The target is the curli assembly protein CsgC from Leminorella grimontii: MSLLLVAALSQPLWFNVQQDGANFTVVPMAKLDNACECRLVVEVKRRGAQGESLSVQRQNVSLAAGQEREMGKMTFSASRGDSVQVNVTLSDGASVSFSERWEYPPKI

The starting binder is a nanobody: QVQLQESGGGLVQPGGSLRLSCAASGTTFRLNFVGWYRQAPGKERELVASILPLGDLLYAESVEGRFTISRDNVKNTLYLQMNSLKPEDTAMYYCRDHNTGSWGQGTQVTVSS

This is the structural model for those sequences.
């Protein structure tokens, strides 16, 4: 008998991703244990044949405890040889600070 | 979210073969952007092989020609066929869903004579 039955570790941030050909739809997801009046920062770094770009969006979000929430929706195209990095952070400026990253292609 | 469980690790002699499996489950899971990683004691976790969203296969130089990544979408299972194993392939092997960032718990591969 296991001495300790531990609830699965929660992952407060993750991504849902769909792809149609060279088109990606990336949706950052959040589910926090406690409610948060948080600042959301989404940073997208791209590199491709046309060069490099950086996009940063910031917004305030109200998150209820235990509620699974979509944190926006990003669509972009990427050909072979391109790279994309999506960084997401949630913070209340105090004790709440979470971050997560989605990368294409994965680092070797 | 996706749940991942590795199996198929074990002790094998140099030159031998193993086939790792990663069973995947989840309400919206697909094995279209996934990979195998490994971590030897005292080293950082490294990518071994990946299936990219456009269908290309990516291999670390150290395993190319010896390892083959594949998937079975009916069984929702990711595989790593490891041939011509070497002592330096000894590591804990993990599968990962690159879309969600989820990891399996790992399966140990030990190559020793």

Residues are numbered sequentially along each chain, not by an antibody scheme. Every structure and outcome here is computed, and none has been confirmed by experiment.

The site spans target strands and neighbouring loops. The binder's CDR1 meets target W102, E103, Y104 and P106, while CDR2 reaches target Q19, F24, R80, Y104, P106 and I108. CDR3 touches target Q11, V17, W102 and P106. Each trial mutates the best design so far and is compared with it.

Problem: Would T100N, in CDR3, bind the target better or worse than the starting design?

Solution: Worse, by prediction. The threonine hydrogen-bonds through its backbone to target Q11. Asparagine has the same backbone, so that bond does not explain the loss, and the variant cannot be placed with confidence.

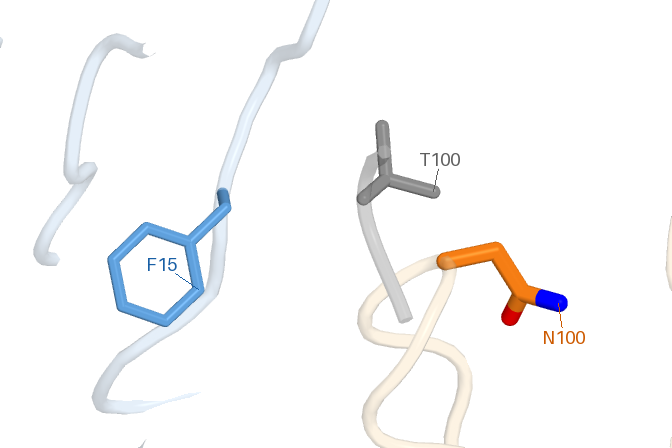
T100N is shown near target F15, with the old side chain gray, the new one orange and the target blue. Only one of the repeated predictions is pictured each time, with dashes for its possible hydrogen bonds; only those that persist from model to model count as bonds in the text.

Problem: Is H98Q, also in CDR3, likely to harm binding?

Solution: Yes, it is predicted to be harmful. The histidine rests against target P106, while the glutamine's placement is uncertain. A flat ring may suit the proline better than a flexible amide does.

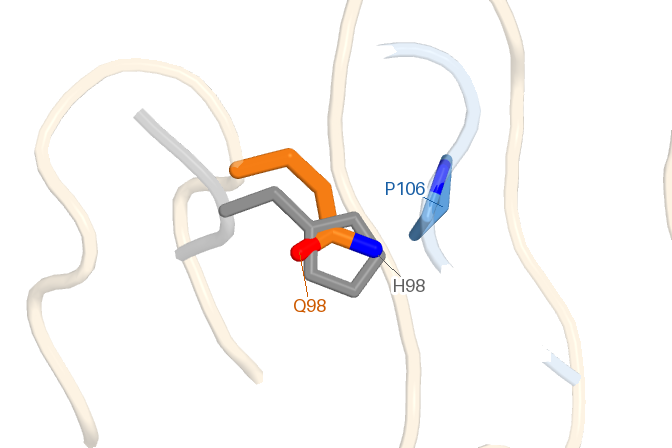
H98Q is shown with target P106.

Problem: With F33N in CDR1, does the binder become less sticky toward the target?

Solution: Yes, less sticky, as modelled. The phenylalanine lies against target W102, E103, Y104 and P106. No reliable pose emerges for the variant, but a small polar amide probably cannot cover this ring-rich surface.

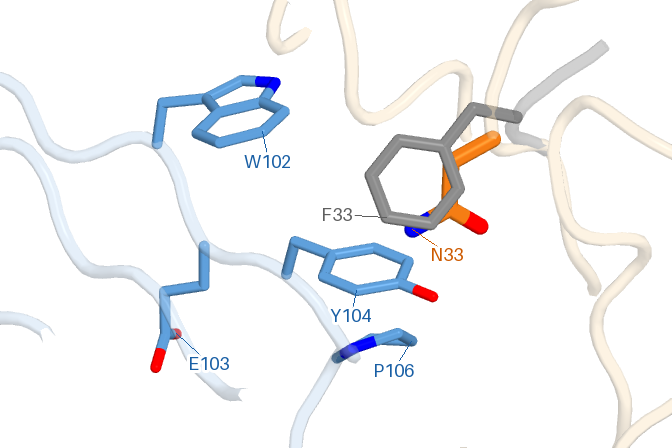
F33N is laid onto the earlier pose, beside target W102, E103, Y104 and P106.

Problem: With F33W, is binding tightened or loosened?

Solution: Loosened, the prediction says. Tryptophan is aromatic too, yet the variant finds no dependable fit. Its double ring may be too bulky for the space beside target W102 and Y104.

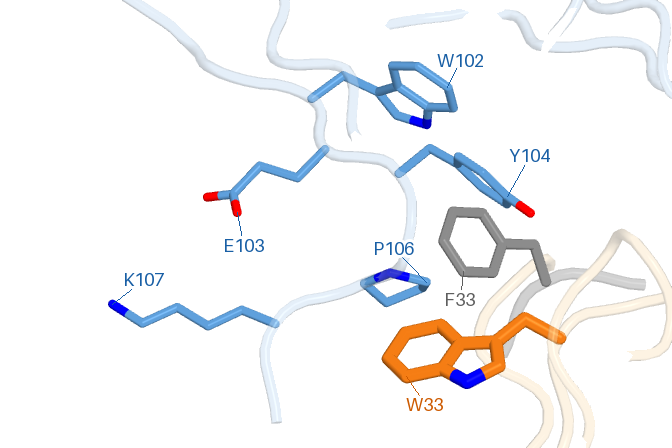
F33W is shown with target W102, E103, Y104, P106 and K107.

Problem: Would D56W, in CDR2, bind better or worse?

Solution: Worse, as computed. The aspartate forms a salt bridge with target R80. The variant's contacts are unresolved, but neutral tryptophan cannot pair charges with arginine, which is a likely cost.

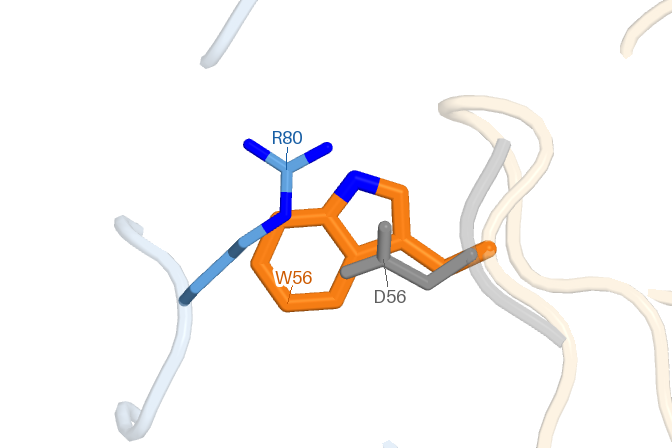
D56W is laid onto the earlier pose, beside target R80.

Problem: Is N99Y, in CDR3, likely to be harmful?

Solution: Yes, weaker binding is expected. The asparagine touches target V17 and hydrogen-bonds to target W102. Tyrosine yields no trustworthy pose, and its hydroxyl may reach too far to replace that bond.

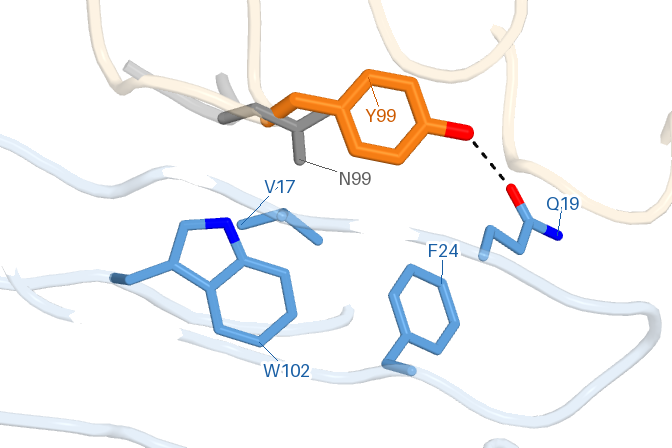
N99Y is shown with target V17, Q19, F24 and W102.

Problem: Does F33Y make the binder less sticky?

Solution: Yes, this variant is predicted to be less sticky. It adds only a hydroxyl to the ring facing target W102, E103, Y104 and P106. With its pose uncertain, the contacts offer no explanation.

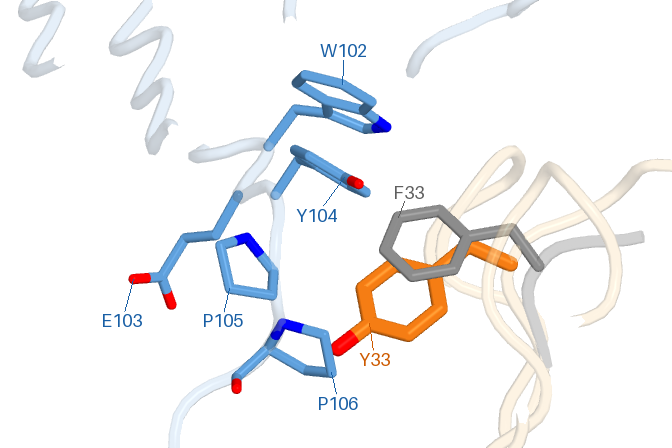
F33Y is laid onto the earlier pose, beside target W102 through P106.

Problem: Does N99F tighten or loosen binding?

Solution: It loosens predicted binding. Phenylalanine's side chain cannot hydrogen-bond to target W102, and the variant has no clear placement. Since tyrosine also loses, this spot seems to prefer a compact polar group.

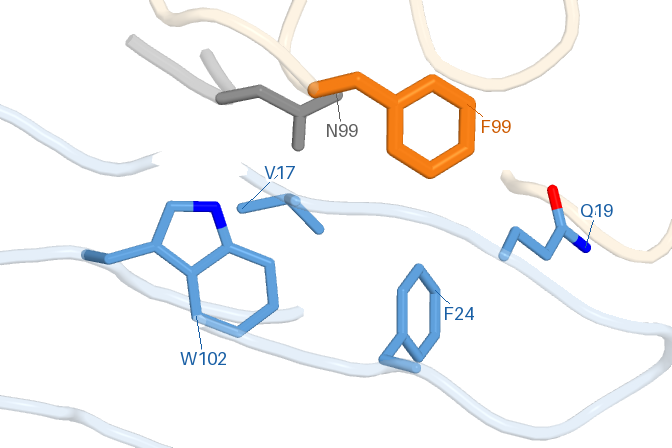
N99F is shown with target V17, Q19, F24 and W102.

Problem: Would L54F, in CDR2, bind better or worse than the starting design?

Solution: Far better, by prediction, and it becomes the best design so far. Leucine leans on target R80 and makes a backbone hydrogen bond to it. Phenylalanine keeps both interactions and also reaches target A22, F24, A78, S79 and Y104. Its broad ring probably fills a partly aromatic hollow that leucine leaves open.

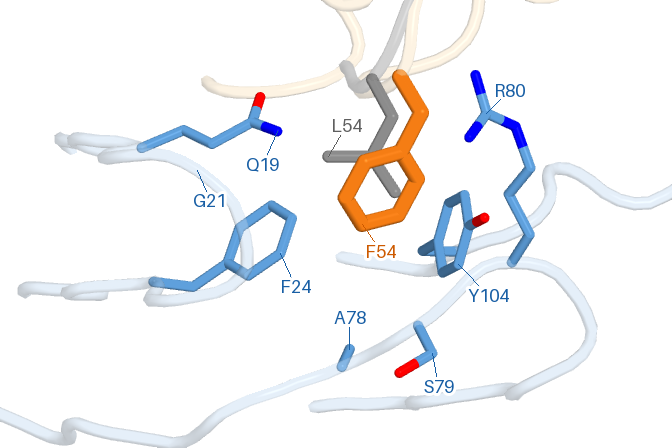
L54F is shown with target Q19, G21, F24, A78, S79, R80 and Y104.

Problem: With L54F carried forward, is Y59A in CDR2 likely to be harmful?

Solution: No, it is computed to be about neutral and is not kept. Tyrosine and alanine both merely graze target I108, so this ring apparently adds little to the interface.

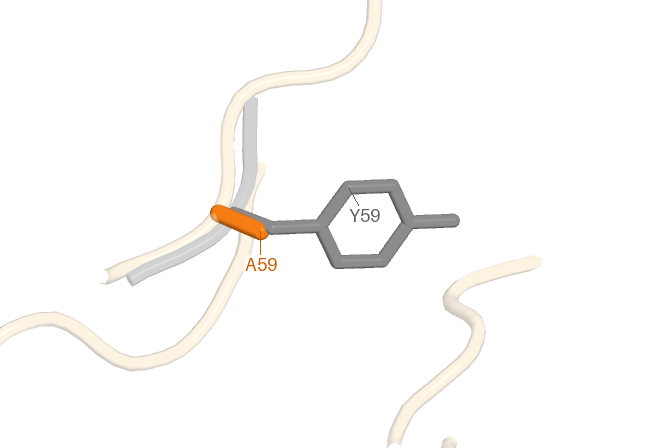
Y59A is shown with no target residue close enough to draw.

Problem: With F54I, does the binder become less sticky?

Solution: Yes, far less sticky in the prediction. The variant cannot be positioned reliably. Isoleucine is hydrophobic but, like leucine, probably lacks the reach and flat face to engage target F24 and Y104.

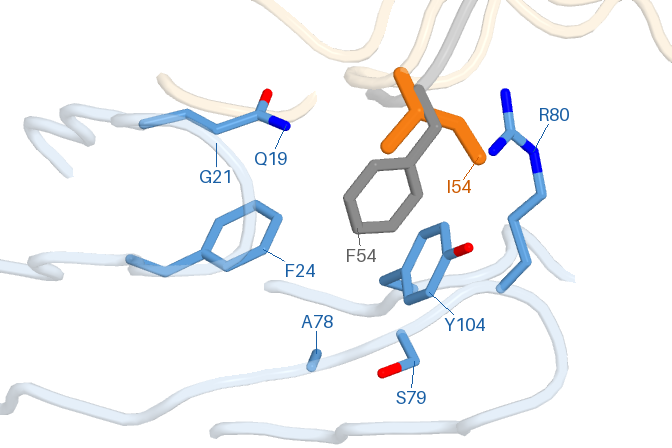
F54I is laid onto the earlier pose, among target residues including F24, R80 and Y104.

Problem: With L52R in CDR2, is binding tightened or loosened?

Solution: Greatly loosened, as modelled. The leucine sits against target P106, whereas the arginine variant has no convincing pose. A long, charged side chain plausibly disrupts this nonpolar contact.

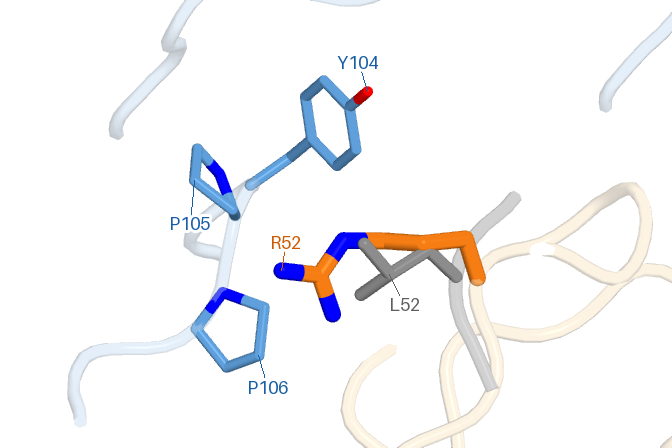
L52R is laid onto the earlier pose, beside target Y104, P105 and P106.

Problem: Would S50A, in CDR2, bind better or worse than the best design so far?

Solution: Worse, the computation suggests. Either residue only brushes target P106, so local contacts do not explain it. Elsewhere, binder Q1 loses contact with target W14, hinting at an indirect effect.

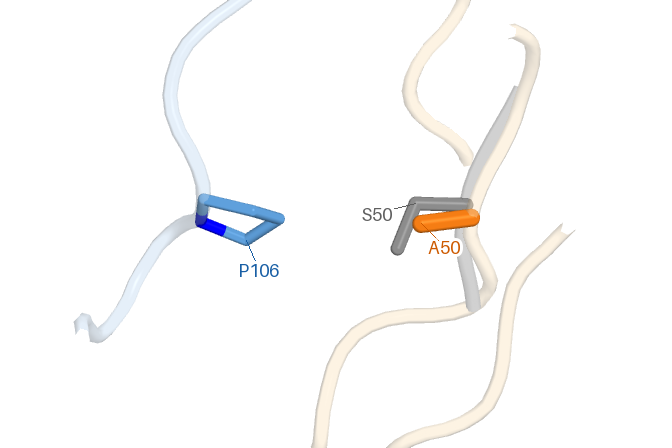
S50A is shown with target P106.

Problem: Is L52I likely to harm binding?

Solution: No, predicted binding is about the same, and leucine stays. Isoleucine still meets target P106 and adds target Y104, but binder P53 loses its backbone hydrogen bond to target Q19. The gain and loss may cancel.

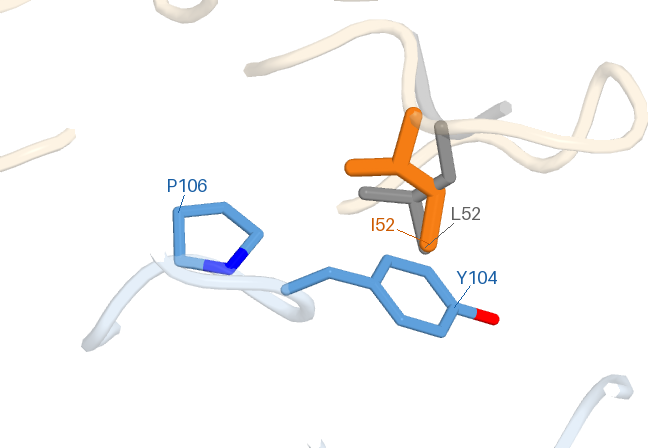
L52I is shown with target Y104 and P106.

Problem: On the design carrying L54F, does F33Y make the binder less sticky?

Solution: No, it is predicted to be stickier, and the mutation is kept. Tyrosine retains the contacts with target W102, E103, Y104 and P106 and adds a hydrogen bond to the backbone of E103. The same mutation loses on the starting design, so perhaps binder F54 steadies the pose enough for the hydroxyl to find its partner.

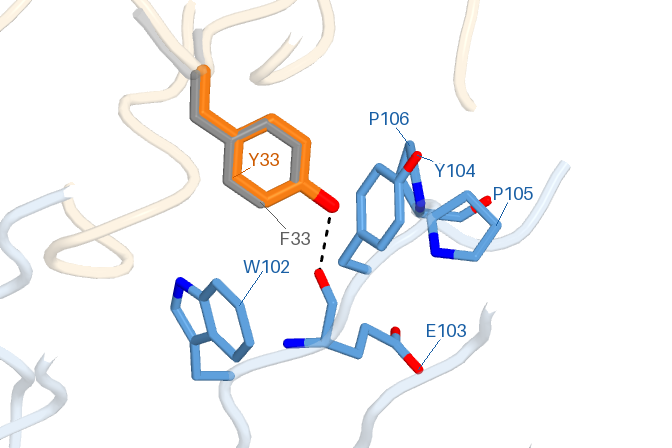
F33Y is shown with target W102 through P106.

Problem: Does F54R tighten or loosen binding?

Solution: It loosens computed binding sharply, leaving the pose in doubt. Arginine replaces the ring lying against target F24 and Y104, and its positive charge may also be repelled by target R80.

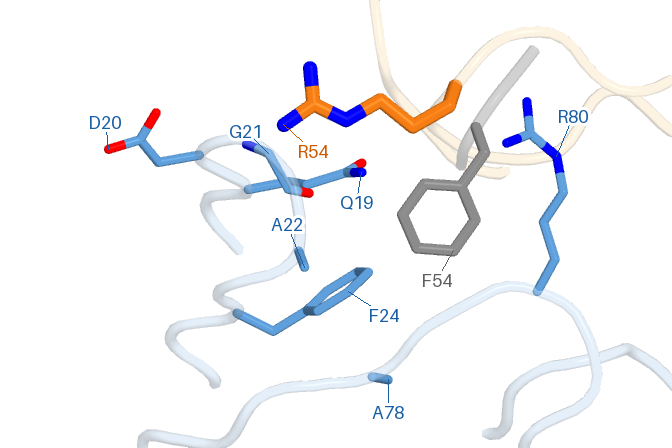
F54R is laid onto the earlier pose, among target residues including F24, A78 and R80.

Problem: Would N99R bind better or worse?

Solution: Far worse, by prediction. Asparagine's contacts with target V17 and W102 give way to an uncertain arrangement. Arginine can form hydrogen bonds but, like both aromatics tried here, may simply be too large.

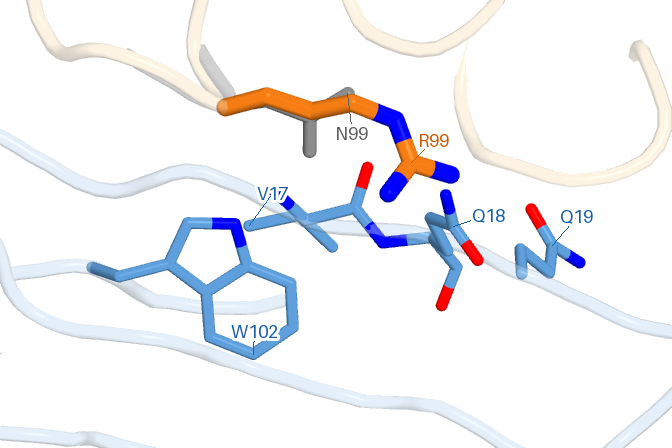
N99R is laid onto the earlier pose, beside target V17, Q18, Q19 and W102.

Problem: Is G101L, in CDR3, likely to be harmful?

Solution: No, it is expected to be beneficial and is carried forward. Glycine hardly reaches target Q11, whereas leucine settles against target F15 and E100. Binder S102 loses a hydrogen bond to target Q11, but the newly covered surface seems to outweigh that.

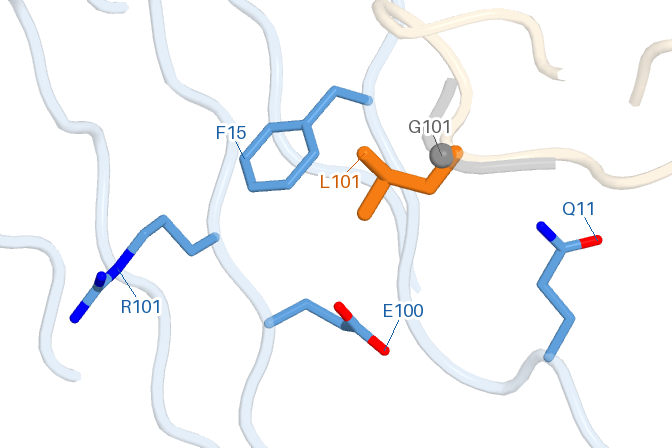
G101L is shown with target Q11, F15, E100 and R101.

Problem: With Y33F, which restores the starting residue, does the binder become less sticky?

Solution: Yes, less sticky as computed, so tyrosine stays. Phenylalanine touches the same target residues but lacks the hydrogen bond to the backbone of target E103. This supports that bond as the source of tyrosine's advantage.

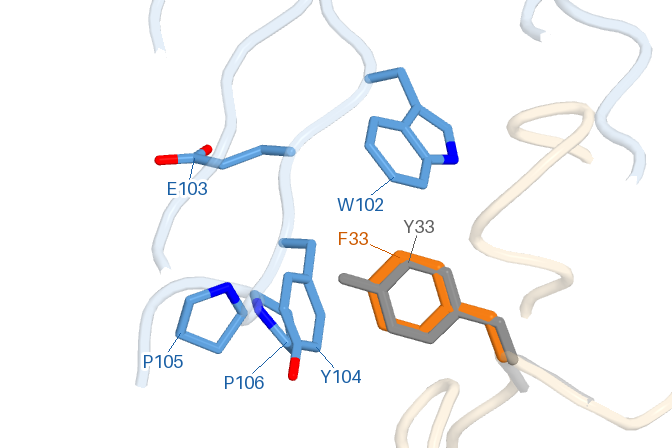
Y33F is shown with target W102 through P106.

The best design overall carries F33Y/L54F/G101L: QVQLQESGGGLVQPGGSLRLSCAASGTTFRLNYVGWYRQAPGKERELVASILPFGDLLYAESVEGRFTISRDNVKNTLYLQMNSLKPEDTAMYYCRDHNTLSWGQGTQVTVSS

It is predicted to bind far better than the starting design, with moderate confidence in the modelled interface.

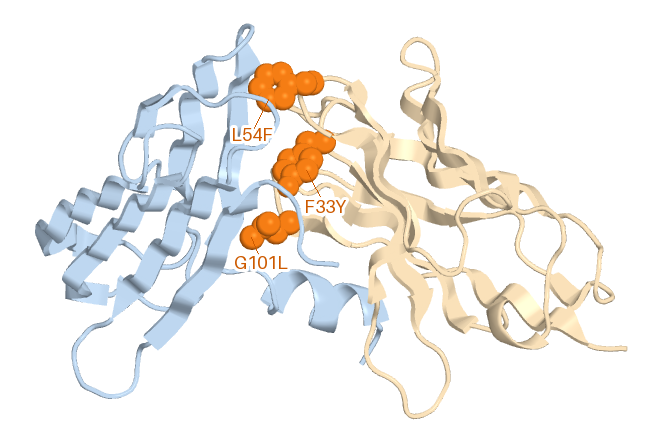
The final complex shows the target in pale blue, the binder in pale orange and the F33Y/L54F/G101L side chains as orange spheres.

What does this target want from a binder? Above all, the predictions favor phenylalanine at binder position 54, against target F24, Y104 and the loop from A78 to R80. With that ring in place, they favor tyrosine at binder position 33, bonding to the backbone of target E103, and leucine at binder position 101, covering target F15 and E100.

Around these, they favor keeping the binder's acidic D56 opposite target R80, its compact polar N99 beside target W102, and leucine or isoleucine at position 52 against target P106. Binder S50, H98 and T100 each outdo the replacement tried, while the ring of binder Y59 appears dispensable.

The predictions disfavor arginine at binder positions 52, 54 and 99, aliphatic side chains at 54, aromatics at 99, asparagine or tryptophan at 33, and tryptophan at 56. Added bulk seems to help only where the target has matching surface left to cover.